Interviewer: What surface of the target does this binder cover?

Designer: It covers a helix and the neighbouring loops of the arginine repressor from an Armatimonadota bacterium, where a hydrophobic patch lies among charged side chains. The binder is a two-helix miniprotein of 64 residues, so any higher residue number belongs to the target. All structures and outcomes here are computed predictions, with nothing measured in a lab.

Interviewer: The target sequence is: MSETKESRMALIRRLLINLEVPSQEALVRELTQAGFAVTQSSISRDLADIGVEKVRGRYVLRAATEAQVLGIHSARPAGPNLLVLRTSVGAAQVVAYKLDQLGLNEIVGTVAGDDTIFVATTGTEDQFLIMKALGLAEATRKGR

The starting binder, our first baseline, is: SPEEEFAEKMIKALEFIKGDIEDLIELLKSGDLDIEKIENLINSIEELIEAMEKLYEKYKKEKQ

This is the structural model for those sequences.
């Protein structure tokens, strides 16, 4: 009947943007009033799928990273002069064009394949600045 | 210009550090302390400071 994971997710996003929601019980009430058949466990999965954070006892929507906007899935250094980016199959050339439009001085140049972009850099410091600008630097743990 | 590029990258790194500090403060105030997130923020700040040191050393060499 209601195929409506997308509609449910859209309503959850609207509620989180427009209201400060203090609990999952409040979300269940709002979604039930809107006509969705929901449980607390299905809402918990929906919040995880959206990327919602709990801040000071409230659920807030995380802003999209620049990597997510551009369609960059990952970044990995391959020595100090090469940063390798991954994209969806067939998307690399469009993503590289959009990346170049950001005007990052840290990028010397790019070469795009089918699902891979090679980014030329002069050093690891520039690679890290690129990864921070894309919102990807958080994944690396220092092993010291 | 080399001066403008250096300043731009240094300011960019400082703005990233500021954001990481704000995130760390907010995380610590939250009461739901995620050890991995705390470690990632600390490591990010350390990497940004190292990046600034390398940028400065590169700039000094170009001025000699």
């Amino acid at each position: 009947m209601s195929e409506t994971k997308e509609s449910r997710m859209a309503l959850i996003r609207r509620l989180l943007i427009n209201l400060e929601v203090p609990s999952q019980e409040a979300l269940v009430r709002e979604l039930t009033q809107a006509g969705f058949a929901v449980t607390q466990s299905s809402i918990s999965r929906d919040l995880a799928d959206i990327g919602v954070e709990k801040v000071r006892g409230r659920y807030v929507l995380r802003a999209a990273t620049e990597a997510q906007v551009l369609g960059i899935h990952s970044a990995r250094p391959a020595g100090p002069n090469l940063l390798v980016l991954r994209t969806s199959v067939g998307a690399a050339q469009v993503v590289a064009y959009k990346l170049d439009q950001l005007g990052l001085n840290e990028i010397v140049g790019t070469v795009a394949g089918d699902d891979t972009i090679f980014v030329a850099t002069t050093g690891t410091e520039d690679q890290f600045l690129i990864m921070k600008a894309l919102g990807l630097a958080e994944a690396t743990r220092k092993g010291r | 210009s080399p001066e403008e590029e250096f300043a731009e990258k240094m300011i960019k790194a400082l703005e990233f550090i500021k954001g990481d500090i704000e995130d760390l403060i907010e995380l610590l105030k939250s009461g739901d302390l995620d050890i991995e997130k705390i470690e990632n923020l600390i490591n990010s700040i350390e990497e940004l400071i190292e990046a600034m040191e390398k940028l400065y050393e590169k700039y000094k060499k170009e001025k000699q």

What happens with methionine in place of Glu5 and glutamine in place of Asn43?

Designer: Glu5, on the binder's first helix, only grazes the target's Asn105, and Asn43, on the second, just brushes Arg141. Predicted affinity is about the same, so the baseline stays. Met5 still grazes Asn105 and Gln43 has no lasting partner, suggesting that these marginal contacts contribute little.

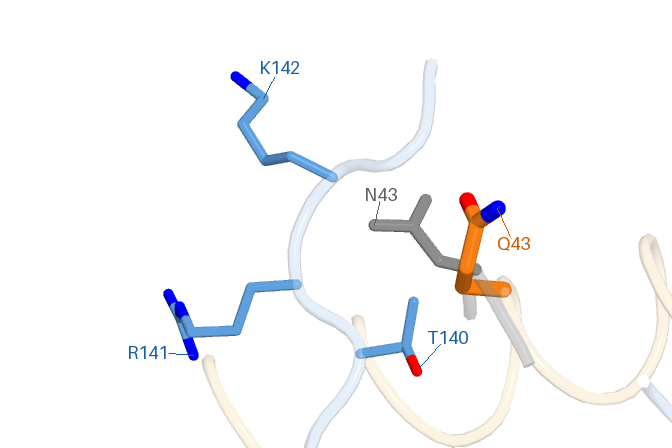
Glutamine in place of Asn43 near Thr140, Arg141 and Lys142, with the old side chain gray, the new one orange and target residues blue. Only one of the repeated predictions is pictured each time, with dashes for its possible hydrogen bonds; the text counts only contacts that most of the models share.

Interviewer: What about arginine in place of Lys9?

Designer: Lys9, on the first helix, rests against Asn105 and Glu106 and forms a salt bridge with Asp126. The variant is predicted to bind worse. Its placement is uncertain, but since the charge is preserved, arginine's broader tip may fit less well.

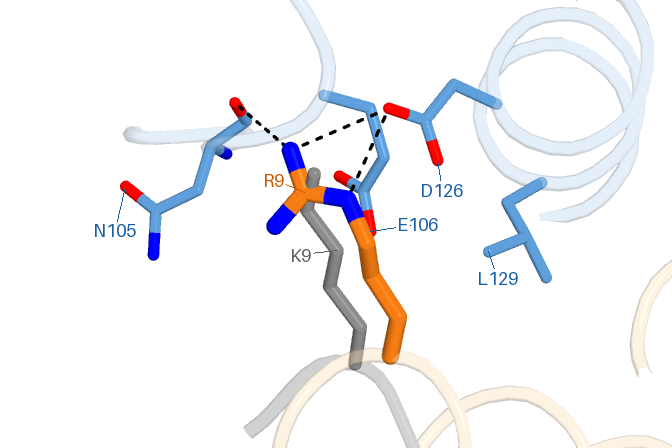
Arginine in place of Lys9, with target Asn105, Glu106 and Asp126.

Interviewer: And methionine in place of Lys54?

Designer: On the second helix, Lys54 hydrogen-bonds to Thr124 and lies against Glu125. The predicted loss is large, and no reliable binding arrangement emerges. Methionine is similarly long, so the missing charged tip beside acidic Glu125 is a plausible cause.

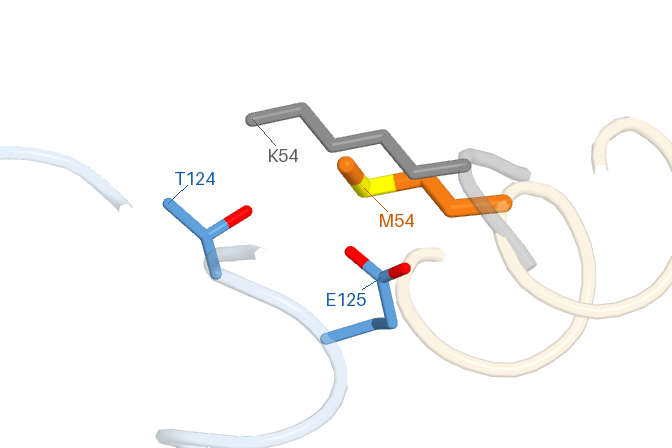
Methionine in place of Lys54, with target Thr124 and Glu125.

Interviewer: How does phenylalanine in place of Lys9 fare?

Designer: This replaces the lysine touching Asn105, Glu106 and Asp126. Predicted affinity falls sharply. The new contacts are unclear, but a bulky, uncharged ring cannot make the salt bridge and probably suits these polar surroundings poorly.

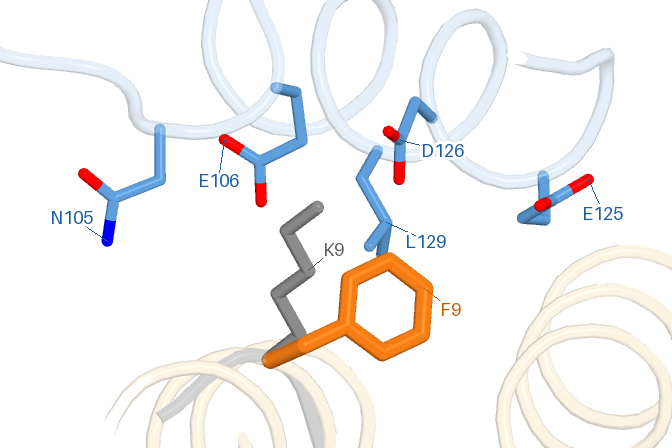
Phenylalanine in place of Lys9, overlaid on the baseline pose, with target Asn105, Glu106 and Asp126.

Interviewer: What does valine in place of Glu39 do?

Designer: Glu39, on the second helix, forms a salt bridge with Arg141. Predicted affinity hardly moves, and the mutation is not kept. Val39 has no regular target contact, while the binder's Lys58 gains a salt bridge with Asp126. The old bridge may be dispensable, or the new one may compensate.

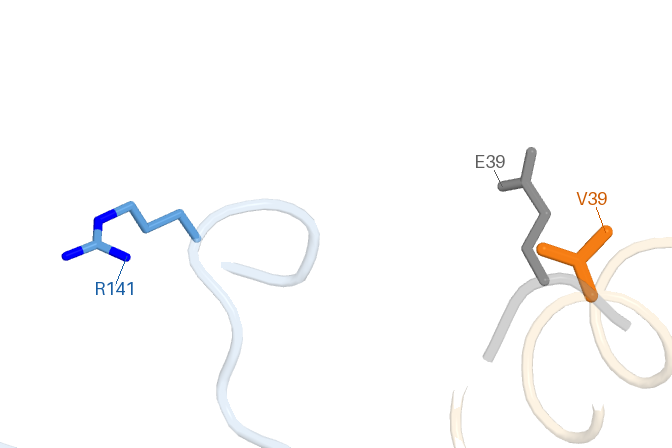
Valine in place of Glu39, with target Arg141.

Interviewer: And asparagine in place of Lys54?

Designer: That again removes the lysine touching Thr124 and Glu125. The predicted effect is negative, with no dependable model of the complex. Neither polar asparagine nor long methionine substitutes for lysine, which suggests that this position needs reach and positive charge together.

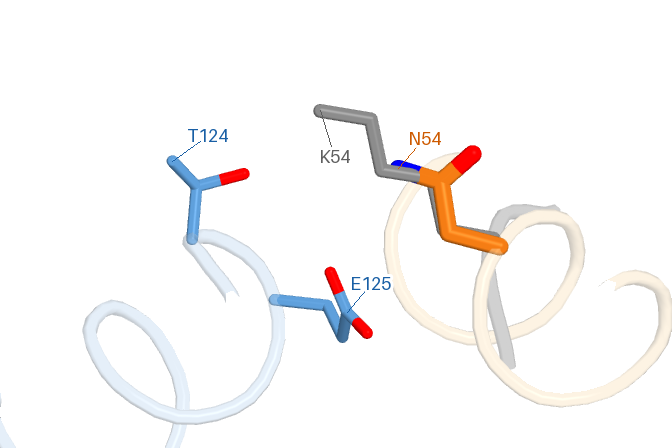
Asparagine in place of Lys54, with target Thr124 and Glu125.

Interviewer: What about leucine in place of Lys58?

Designer: Lys58, late in the second helix, hydrogen-bonds to Thr122 and forms a salt bridge with Glu125. Predicted affinity decreases. Where the variant sits is uncertain, but leucine can make neither polar interaction, which likely accounts for the loss.

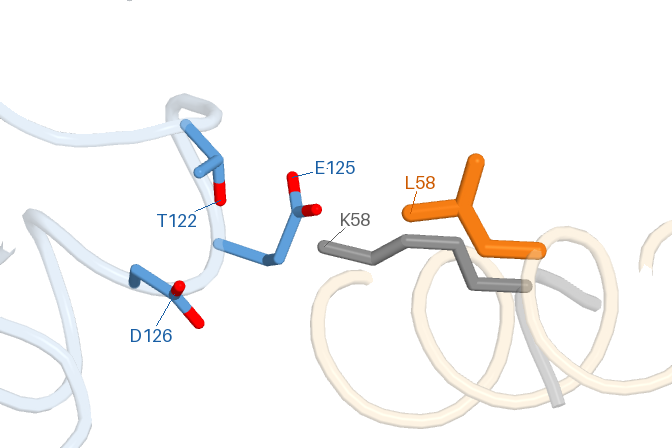
Leucine in place of Lys58, with target Thr122, Glu125 and Asp126.

Interviewer: Suppose we have aspartate in place of Glu46 and arginine in place of Leu48?

Designer: Both sit on the second helix, where Glu46 has no persistent target contact and Leu48 presses against Phe128 and Lys132. This variant is predicted to bind far worse and cannot be placed reliably. Putting a positive charge on the hydrophobic patch beside Lys132 could be responsible, though the two mutations cannot be separated.

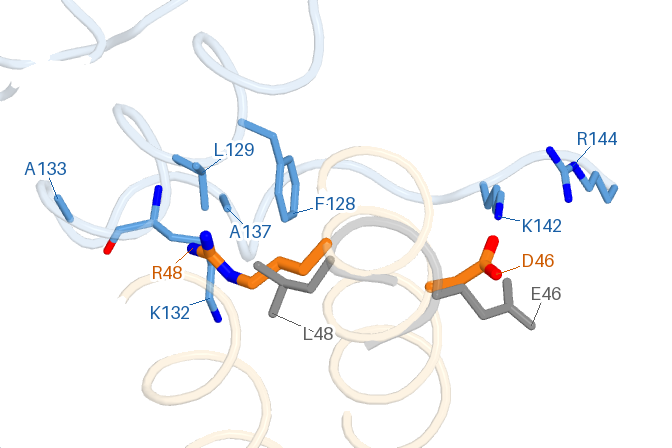
Arginine in place of Leu48 and aspartate in place of Glu46, overlaid on the baseline pose, with target Phe128, Lys132 and Lys142.

Interviewer: And lysine in place of Ile25, with valine in place of Ala51?

Designer: Ile25, on the first helix, has no regular partner on the target, and Ala51, on the second, touches Glu125. Predicted affinity rises, and both mutations enter the baseline. Lys25 also lacks a partner, but Val51 reaches Phe128 and Leu129 as well as Glu125. Elsewhere on the binder, Lys9 now touches Leu129 and Lys58 pairs with Asp126. Valine probably fills the hydrophobic patch more fully, although no variant isolates it.

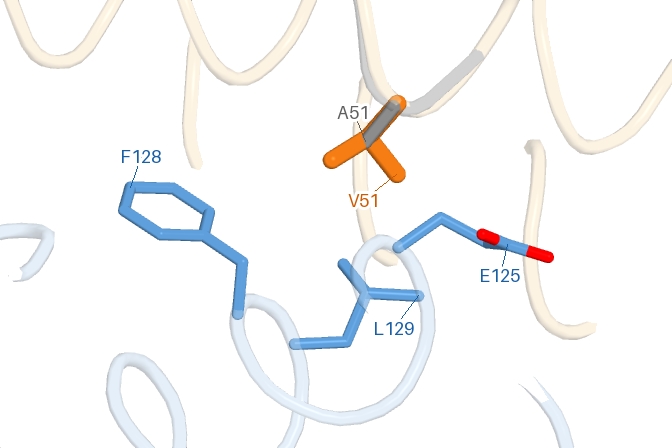
Valine in place of Ala51, with the old binder overlaid on the new pose beside target Glu125, Phe128 and Leu129.

Interviewer: What follows from asparagine in place of Glu47?

Designer: In this baseline, Glu47 on the second helix lies against Phe128 and forms a salt bridge with Arg141. The result is a predicted loss. Asn47 keeps Phe128 but loses the bridge, and the binder shifts. Its Asn43 meets Ala139, while Lys9 stops packing against Asn105, Leu48 leaves Lys132, and Lys54 loses its hydrogen bond to Thr124. The shorter, neutral side chain may anchor the helix less well.

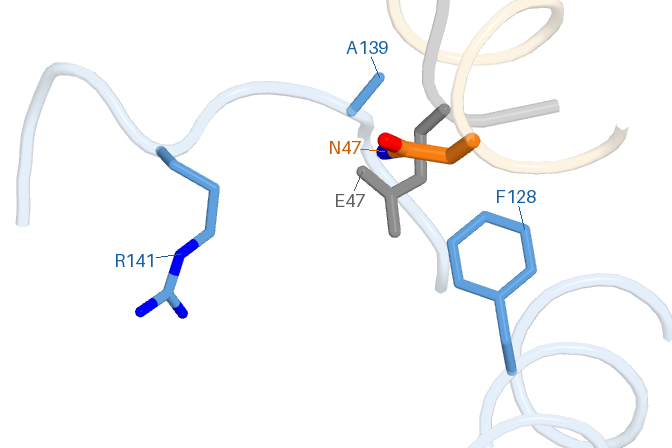
Asparagine in place of Glu47, with target Phe128, Ala139 and Arg141.

Interviewer: And asparagine in place of Glu26?

Designer: Glu26, on the first helix, makes no sustained contact with the target. The predicted effect is about neutral, so the baseline keeps glutamate. Asn26 makes none either, presumably because the position lies outside the interface.

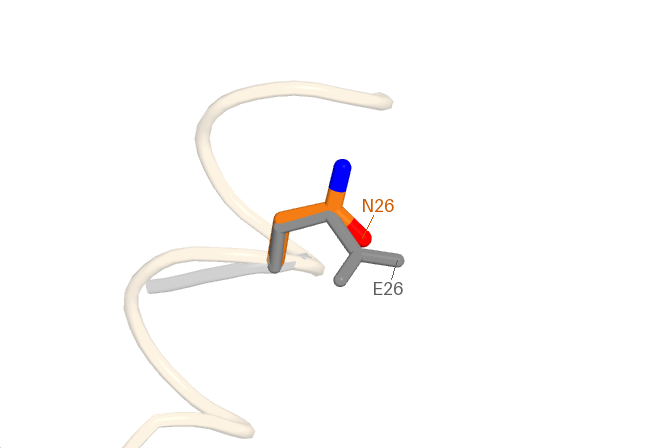
Asparagine in place of Glu26, with the old binder overlaid on the new pose and no target residue near enough to draw.

Interviewer: How about glutamine in place of Phe16?

Designer: Phe16 extends from the first helix onto Leu129, Lys132 and Ala133. Predicted affinity decreases steeply. No trustworthy pose results, but a polar amide is probably a poor replacement for a broad ring over this largely nonpolar surface.

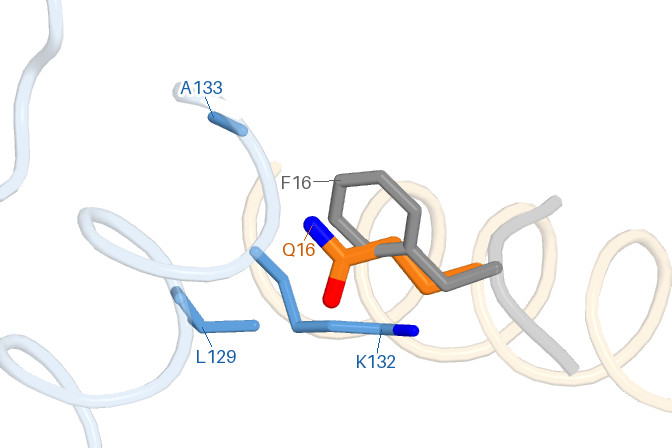
Glutamine in place of Phe16, with target Leu129, Lys132 and Ala133.

Interviewer: What about methionine in place of Ser44?

Designer: Ser44, on the second helix, hydrogen-bonds to Lys132. The variant is predicted to bind better and becomes the baseline. Met44 nestles among Phe128, Lys132, Ala137, Glu138 and Ala139. The binder's Glu47 gains a hydrogen bond to Thr140, while its Lys54 loses the one to Thr124. Filling the space between the target's helix and the following loop seems to outweigh the lost hydrogen bonds.

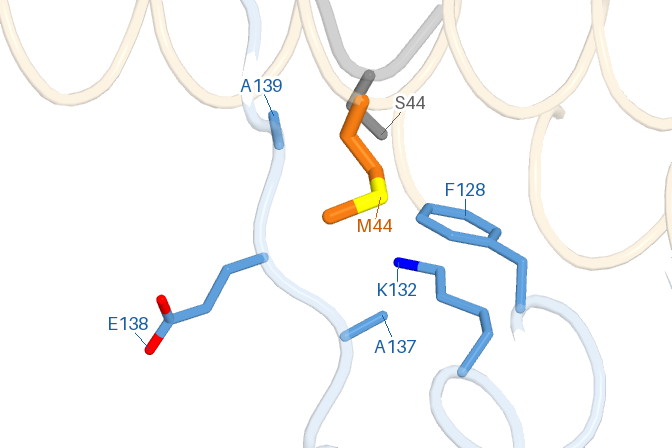
Methionine in place of Ser44, with target Phe128, Lys132, Ala137, Glu138 and Ala139.

Interviewer: And asparagine in place of Glu8, with tryptophan in place of Met44?

Designer: Glu8, on the first helix, hydrogen-bonds to Asn105, and Met44 has the helix and loop contacts just described. Predicted affinity falls. Asn8 only skims Asn105, while Trp44 touches Lys132, Ala137 and Ala139 and hydrogen-bonds to the Ala137 backbone, but misses Phe128 and Glu138. The binder's Asn40 takes over Ala139 from Glu47, and Lys58 no longer packs against Glu125. The rigid ring, the lost bond to Asn105, or both could be at fault.

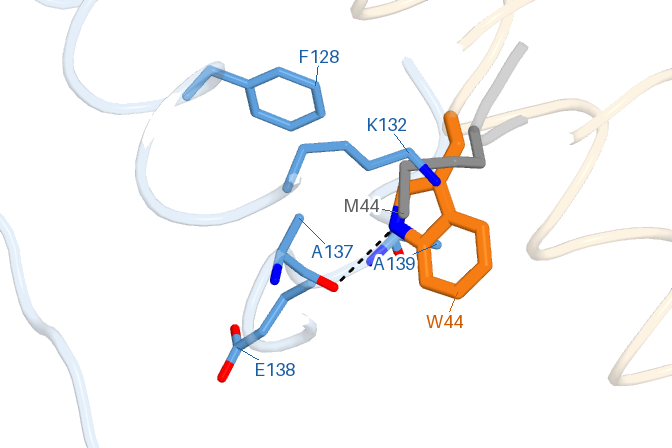
Tryptophan in place of Met44, with target Phe128, Lys132, Ala137 and Ala139.

Interviewer: What happens with valine in place of Lys58?

Designer: Lys58 now hydrogen-bonds to Thr122, lies along Glu125, and forms salt bridges with Glu125 and Asp126. The predicted effect is strongly negative. Val58 holds no target contact, and the binder's Lys9 loses its packing against Asn105. Like leucine, valine apparently lacks the length and charge this acidic site calls for.

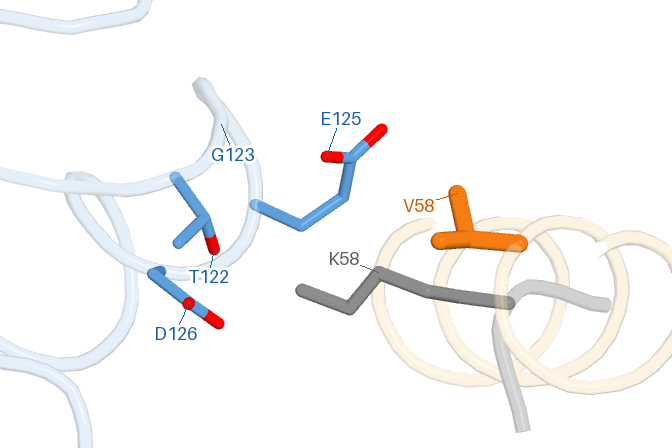
Valine in place of Lys58, with target Thr122, Glu125 and Asp126.

Interviewer: And serine in place of Met44, with glutamine in place of Glu47?

Designer: Met44 spans the target's helix and loop, while Glu47 touches Phe128 and Ala139 and hydrogen-bonds to Thr140. This variant is predicted to bind worse. Ser44 has only its hydrogen bond to Lys132, Gln47 keeps only Phe128, and Lys58 loses its bridge to Asp126. Undoing the earlier methionine gain likely contributes, leaving glutamine's share unclear.

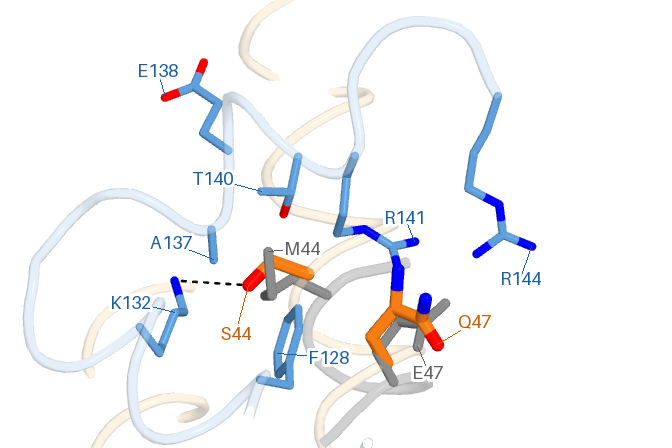
Serine in place of Met44 and glutamine in place of Glu47, with target Phe128, Lys132 and Thr140.

Interviewer: How does arginine in place of Lys58 fare?

Designer: This replaces the lysine engaging Thr122, Glu125 and Asp126. Predicted affinity increases, and the mutation joins the baseline. Arg58 keeps both salt bridges and lies against Glu125 and Thr122, though without the hydrogen bond to the threonine. Its broad, charged tip may span the neighbouring acids more comfortably.

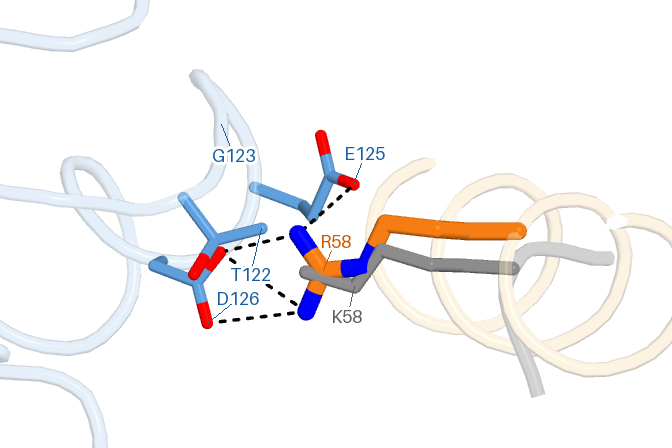
Arginine in place of Lys58, with target Thr122, Glu125 and Asp126.

Interviewer: What about serine in place of Met44, with alanine in place of Leu55?

Designer: Met44 sits between Phe128, Lys132 and the loop, and Leu55, on the second helix, leans on Glu125. There is a large predicted loss. Ser44 returns to its hydrogen bond with Lys132, and Ala55 has no stable contact. The binder's Lys9 also stops packing against Asn105 and Glu106, and Glu47 loses its bond to Thr140. Shrinking both side chains probably loosens the fit, but alanine's own cost is unknown.

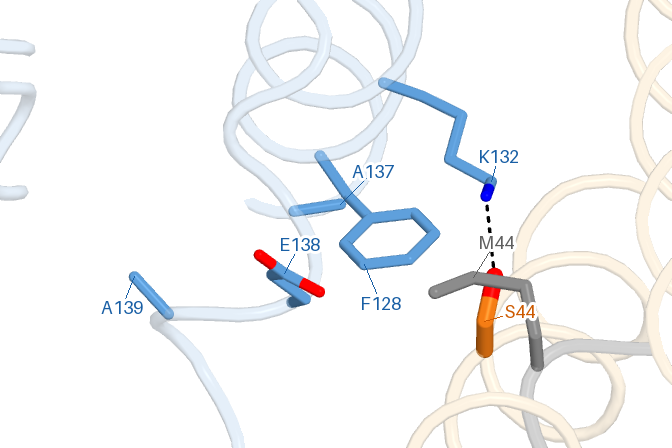
Serine in place of Met44, with target Phe128, Lys132, Ala137 and Ala139.

Interviewer: Which design comes out best overall?

Designer: The one carrying Lys25, Met44, Val51 and Arg58, which is predicted to bind far better than the start and has a confidently modelled interface. Its sequence is: SPEEEFAEKMIKALEFIKGDIEDLKELLKSGDLDIEKIENLINMIEELIEVMEKLYERYKKEKQ

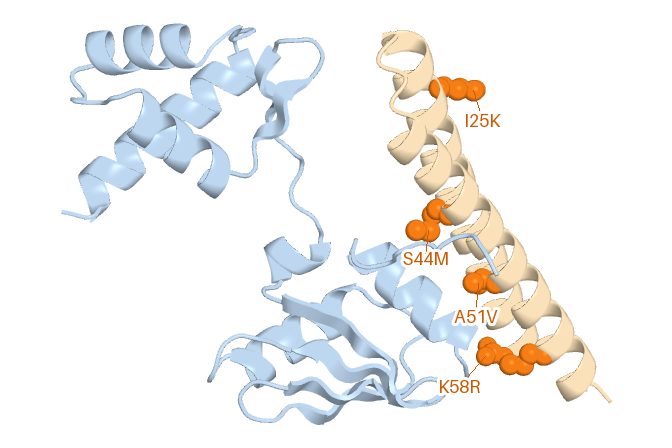
The whole final complex, with the target pale blue, the binder pale orange and side chains that differ from the start as orange spheres.

Interviewer: So what does this target want from a binder?

Designer: The predictions favor a hydrophobic centre over the target's Phe128 and Leu129, supplied by the binder's Phe16, Leu48 and probably Val51, with flexible Met44 extending toward the loop from Ala137 to Ala139. Beside these, they favor keeping Glu47 against Phe128 and Thr140, and possibly Leu55 against Glu125.

Around the target's acidic Glu106, Glu125 and Asp126, they favor long, positive side chains, and shape appears to matter too: lysine at binder positions 9 and 54, but arginine at 58. Binder positions 5, 26, 39 and 43 tolerate the mutations tried. What the predictions argue against is removing those positive charges, putting polar or charged groups in the hydrophobic centre, and shortening the side chains that reach the loop.